How can a small protein hold a mostly helical surface where greasy side chains lie among charged ones? That is the problem posed by this site on V-type proton ATPase subunit E from a Clostridiaceae bacterium. All structures here are modeled, so every effect on binding is a prediction, not a measurement.

Target: MEGLDKITARIVEDAKAAAEKIEADATEKADALILEAEDTAVQLLEERRAQTSEDAESLLSRGQSLVRSEKRKMSLHRRQDQIEEVINAALYKLVADPAETKLHRYVQMIESKDIKGGEIVLSSSDQELGPVLLERLTGDFSLSDTPGDFRAGIIVKQDKIIDNLTYDLAVRNARDELTQYVAELLEDN

The starting design, a 66-residue minibinder and the first running best: DDDDEDDEERRELIYEAIVFLVLFFLKYLIYRQYFGDGDDEEVEEFMEEFEEKEEEFKELIRRLRR

Predicted structure:
């Protein structure tokens, strides 16, 4: 009983640590954005006080009018392009997650799907994670020498069965929901 | 005169905030796709934290747009 309780407590503690790291990383990034915005505002005020000229104001006004005109022309076509740009920027950041975060996530994905063995396929960017991932998995796993054609996540092959646990599939499956979510964030007001 | 430079930097900050919020949403979608058995306490805790962070980021975006 005591040994099982310690193992159970450790599993819960590890899960809590992982959740805390995810939240801390998100909070740290959000805090950094706020601080950066504040620093930018101060610097802009200082530069603003150094500028005085009717010619500069006229040039800026003409530039602003041109920008508004270009934005109006592109608004209908641009919305879809903006959505794609945001999704790709966010995916890029997700793919760039720290190695420990990715490894933990990949192990959780395999365990959640109750996969007990097979050949693991990683993306080209995740190849260096392979040996450590194998050490953390329970089951009969091997690592493919050929990178998969996806950004991140894993594929597990067992003879006749292919388990696709890629980020690419998850995004594809939720494409409409993701697109709508981004579109709502991009709307004014 | 300098209002346009403030507006551009404000828009850039809004863009970055949106990208981070979409990053959290992507993590939610991955959790939902691959951990969605309903009994995983870690998934439920993540979803509760995501909803709280979502509101914080949306409020930040609203303030930056004003």
């Amino acid at each position: 009983m005591e040994g099982l309780d310690k193992i159970t407590a450790r599993i819960v503690e590890d899960a809590k640590a992982a959740a805390e790291k995810i939240e801390a990383d998100a909070t740290e990034k959000a805090d950094a954005l706020i601080l950066e915005a504040e620093d930018t505002a101060v610097q802009l005020l200082e530069e603003r006080r150094a500028q005085t000229s009717e010619d500069a104001e006229s040039l800026l006004s003409r530039g602003q009018s041109l920008v508004r005109s270009e934005k109006r022309k592109m608004s209908l076509h641009r919305r879809q392009d903006q959505i794609e740009e945001v999704i790709n920027a966010a995916l890029y950041k997700l793919v760039a997650d720290p190695a420990e975060t990715k490894l933990h996530r990949y192990v959780q994905m395999i365990e959640s799907k109750d996969i007990k063995g097979g050949e693991i396929v990683l993306s080209s960017s995740d190849q260096e994670l392979g040996p450590v991932l194998l050490e953390r998995l329970t089951g009969d796993f091997s690592l493919s020498d050929t990178p998969g054609d996806f950004r991140a996540g894993i594929i597990v092959k067992q003879d006749k069965i292919i388990d696709n646990l890629t980020y690419d599939l998850a995004v594809r499956n939720a494409r409409d929901e993701l697109t709508q979510y981004v579109a709502e964030l991009l709307e004014d007001n | 005169d300098d209002d346009d430079e403030d507006d551009e930097e404000r828009r850039e900050l809004i863009y970055e905030a949106i990208v981070f919020l979409v990053l959290f949403f992507l993590k939610y979608l991955i959790y939902r796709q691959y951990f969605g058995d309903g009994d995983d306490e870690e998934v439920e805790e993540f979803m509760e934290e995501f909803e709280e962070k979502e509101e914080e980021f949306k409020e930040l975006i609203r303030r930056l747009r004003r």

## Mutant 1

Does F46->W, in helix 2, send predicted binding up, down or nowhere?

Result: Essentially nowhere. Neither ring makes steady contact with the target, which probably explains the indifference.

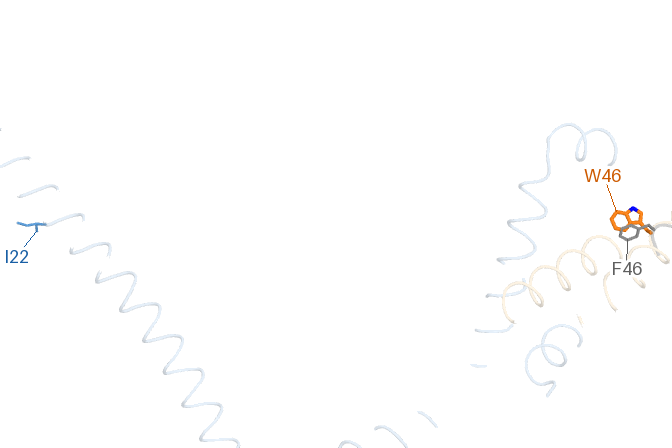
F46->W near target I22, with the old side chain gray, the new one orange and target residues blue. These views use one predicted model apiece and draw its polar contacts as dashes; the text goes by what most predictions agree on, which may be fewer bonds.

## Mutant 2

Does L29->F + E54->F, one in each helix, weaken or strengthen the modeled grip?

Result: It weakens it greatly. Position 29 trades target L178 for E177, while position 54 gains packing but loses its hydrogen bond to target Y181. The binder shifts, shedding contacts with target V182 and L186. Either ring could be responsible.

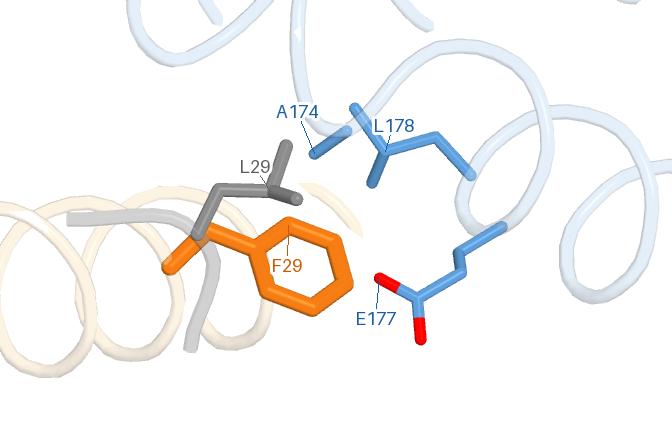
L29->F beside target A174, E177 and L178.

## Mutant 3

Is D2->Q, at the start of helix 1, predicted to bind more strongly than the running best?

Result: No, about equally. The pose moves, but neither side chain steadily touches the target, so this charge seems dispensable.

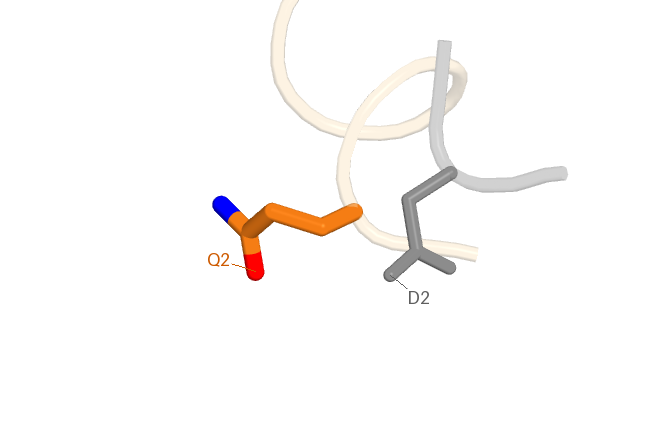
D2->Q, with no target residue close enough to show.

## Mutant 4

Does L21->K, in helix 1, impair predicted binding?

Result: Yes, it does. Lysine still lies against target Y181 and L185, but the binder shifts and its E54 loses the hydrogen bond to Y181. A charge probably suits this greasy patch less than leucine does.

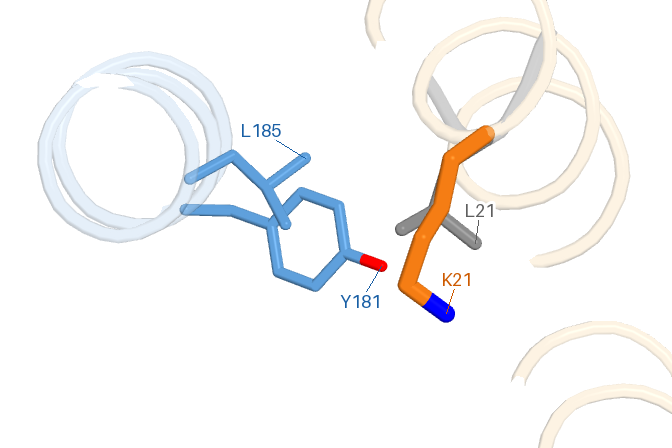
L21->K against target Y181 and L185.

## Mutant 5

Up, down or flat: how does L23->V, in helix 1, affect computed binding?

Result: Up, making this the running best. Leucine touches target K93 and L94, whereas valine touches A90 and K93. The shorter side chain may nestle more easily against the target helix.

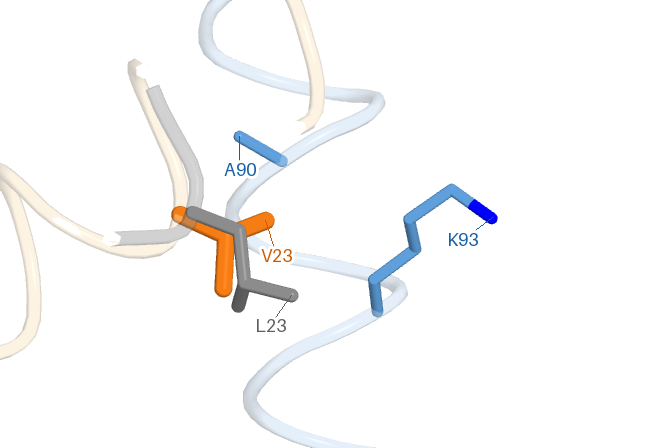
L23->V beside target A90 and K93.

## Mutant 6

Would Y34->F + E42->T, in helices 1 and 2, loosen or tighten the predicted hold?

Result: It loosens it. Phenylalanine keeps most of the packing but, lacking a hydroxyl, loses the hydrogen bond to the backbone of target T166. Threonine drops the bond that E42 now makes to target H104, and the pose shifts. Either loss could matter.

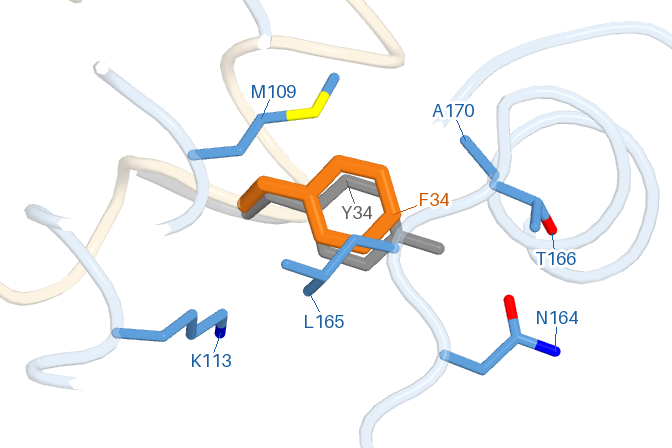
Y34->F among target M109, K113, L165, T166 and A170.

## Mutant 7

Is Y34->W expected to be a stronger binder than the running best?

Result: No, weaker. Tryptophan reaches target Y167 but gives up packing on A170 and hydrogen bonds to S112 and T166. The larger ring may not fit where tyrosine does, and the binder shifts.

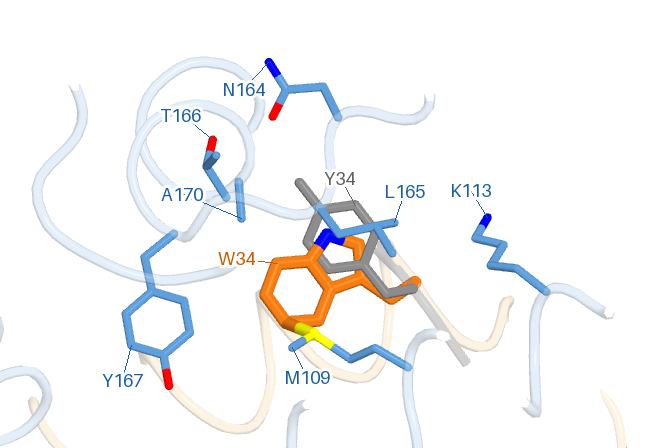
Y34->W among target M109, L165, T166, Y167 and A170.

## Mutant 8

Does V22->Y + K27->E, both in helix 1, harm modeled binding?

Result: Yes, severely, and no reliable pose emerges. In the running best, V22 sits against target V86, A90 and V182, where tyrosine may be too bulky. K27 rests on target L94 near the positive R105, so glutamate looks reasonable, but the two effects cannot be separated.

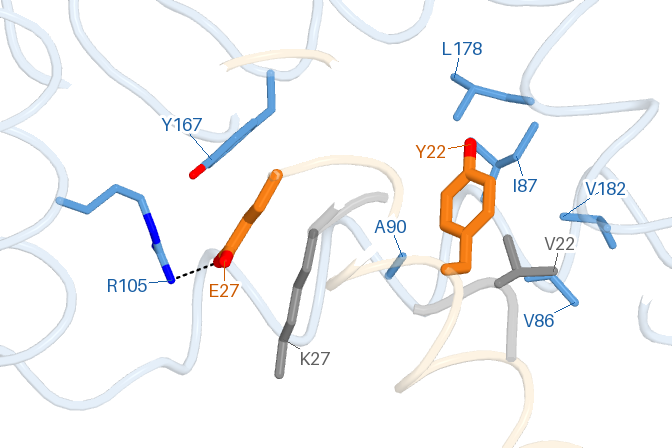
V22->Y + K27->E with target V86, A90, R105 and V182.

## Mutant 9

With Y28->M + R65->H, one in each helix, is predicted binding up, down or flat?

Result: Down. Y28 only grazes target E177, and methionine makes no lasting contact. R65 hydrogen-bonds to the backbone of target L185, L186 and E187, while histidine engages N189 instead in a shifted pose. Losing those bonds is a plausible but untested cause.

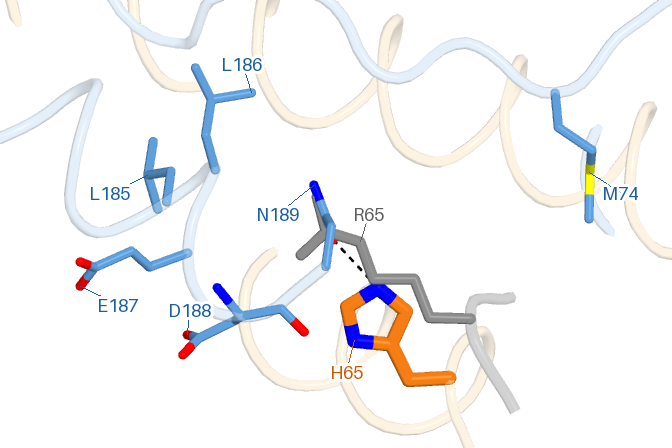
R65->H near target L185, L186, E187 and N189.

## Mutant 10

Does E42->T by itself weaken or strengthen the computed grip?

Result: It weakens it. Threonine, shorter and uncharged, loses the hydrogen bond to target H104 and merely brushes Q108 as the pose shifts. This substitution could therefore explain mutant 6 without Y34->F.

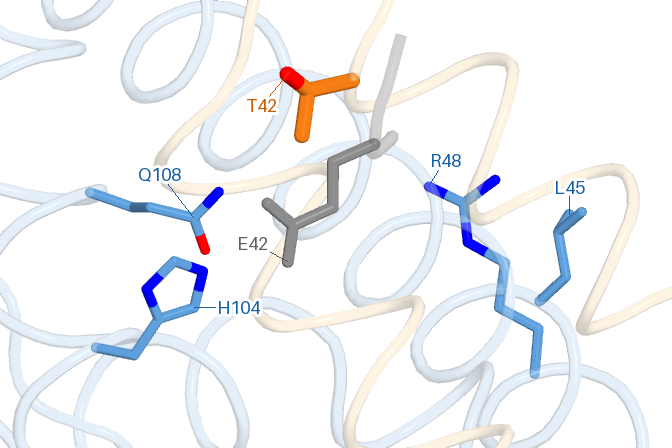
E42->T near target H104 and Q108.

## Mutant 11

Is V22->A + L26->I, in helix 1, a stronger predicted binder than the running best?

Result: Yes, and it becomes the running best. Alanine only skims the three target residues that valine packs against. Isoleucine keeps target L91, L94 and L178 and exchanges A90 for V171, while binder V19 and V23 gain contacts. The helix may seat better, though neither substitution can be credited alone.

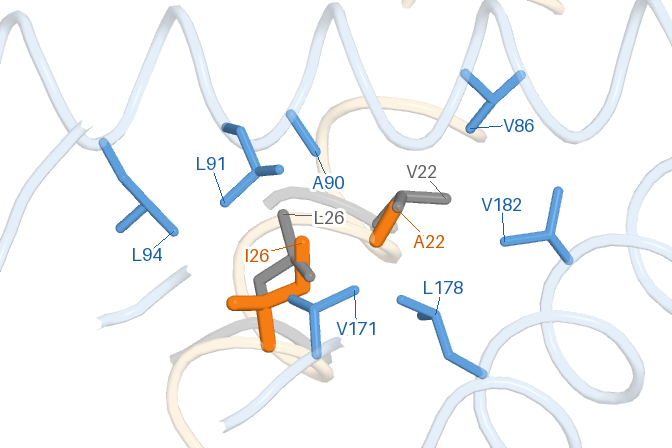
V22->A + L26->I among target V86, A90, L91, L94, V171 and L178.

## Mutant 12

Does E8->R, early in helix 1, impair expected binding?

Result: No, it stays about the same. Neither residue holds a steady target contact, so reversing the charge appears to matter little.

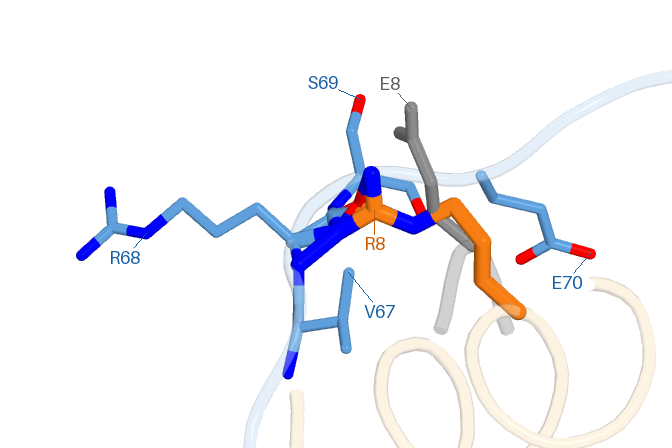
E8->R near target V67, R68, S69 and E70.

## Mutant 13

Up, down or flat: what does D37->G, in the loop, do to modeled binding?

Result: Flat. Neither residue engages the target steadily. Nearby binder Q33 loses hydrogen bonds to target K113 and A170, at no evident cost.

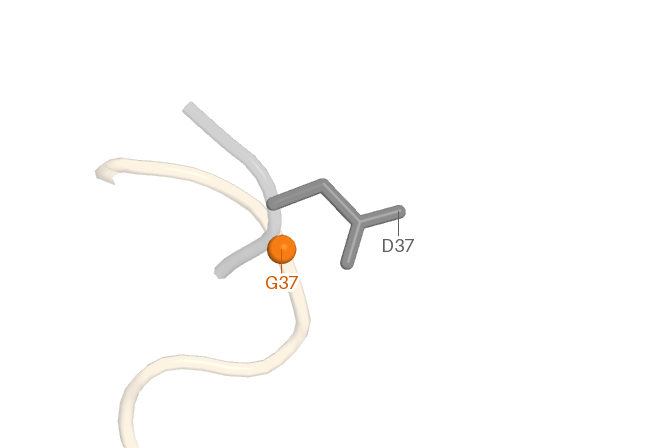
D37->G, with no target residue near enough to draw.

## Mutant 14

Does Y34->I + D37->G weaken or strengthen the predicted grip?

Result: It weakens it. Isoleucine keeps target M109 and L165 and adds K113, but loses packing and hydrogen bonds at T166 and A170. Glycine again makes no steady contact and is neutral alone, which points to the loss of tyrosine.

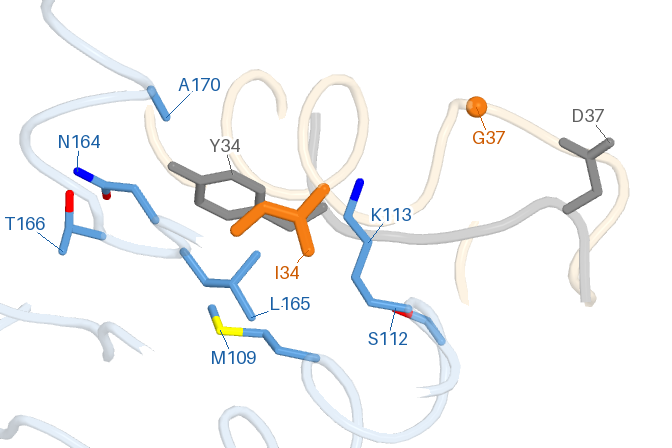
Y34->I + D37->G with target M109, K113, L165, T166 and A170.

## Mutant 15

Is I26->V computed to bind more strongly than the running best?

Result: No, about equally, so I26 stays. Valine loses target L91 but retains L94, V171 and L178, which apparently suffices.

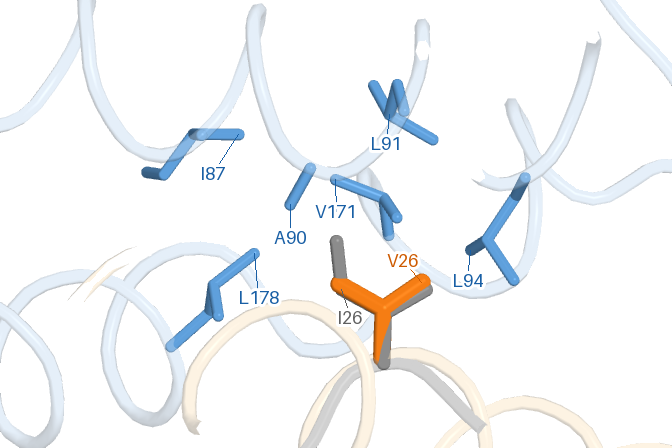
I26->V among target L91, L94, V171 and L178.

## What does this target want?

The best design overall is mutant 11, which carries V22->A + L23->V + L26->I and is predicted to bind better than the start: DDDDEDDEERRELIYEAIVFLAVFFIKYLIYRQYFGDGDDEEVEEFMEEFEEKEEEFKELIRRLRR

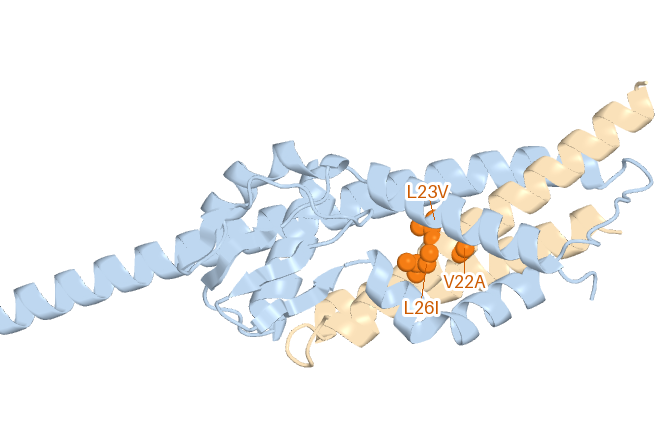
The final complex, target pale blue and binder pale orange, with changed side chains as orange spheres.

The predictions favor a hydrophobic face on binder helix 1, with compact side chains at its center: valine at 23, and alanine at 22 paired with isoleucine or valine at 26. These face target A90, L94, V171 and L178. Binder L21 and the unvaried I18 and F25 extend that face toward target Y181 and L185.

Around it, the models favor side chains that can hydrogen-bond: tyrosine at 34 for the backbone of target T166, and glutamate at 42 for target H104. Binder E54 and R65 also seem worth keeping, though each is changed only in a pair.

The predictions argue against lysine at 21, tryptophan or isoleucine at 34, and threonine at 42. Less certainly, they discourage aromatic rings at 22, 29 and 54. The substitutions at 2, 8, 37 and 46, which make no steady target contact, change little.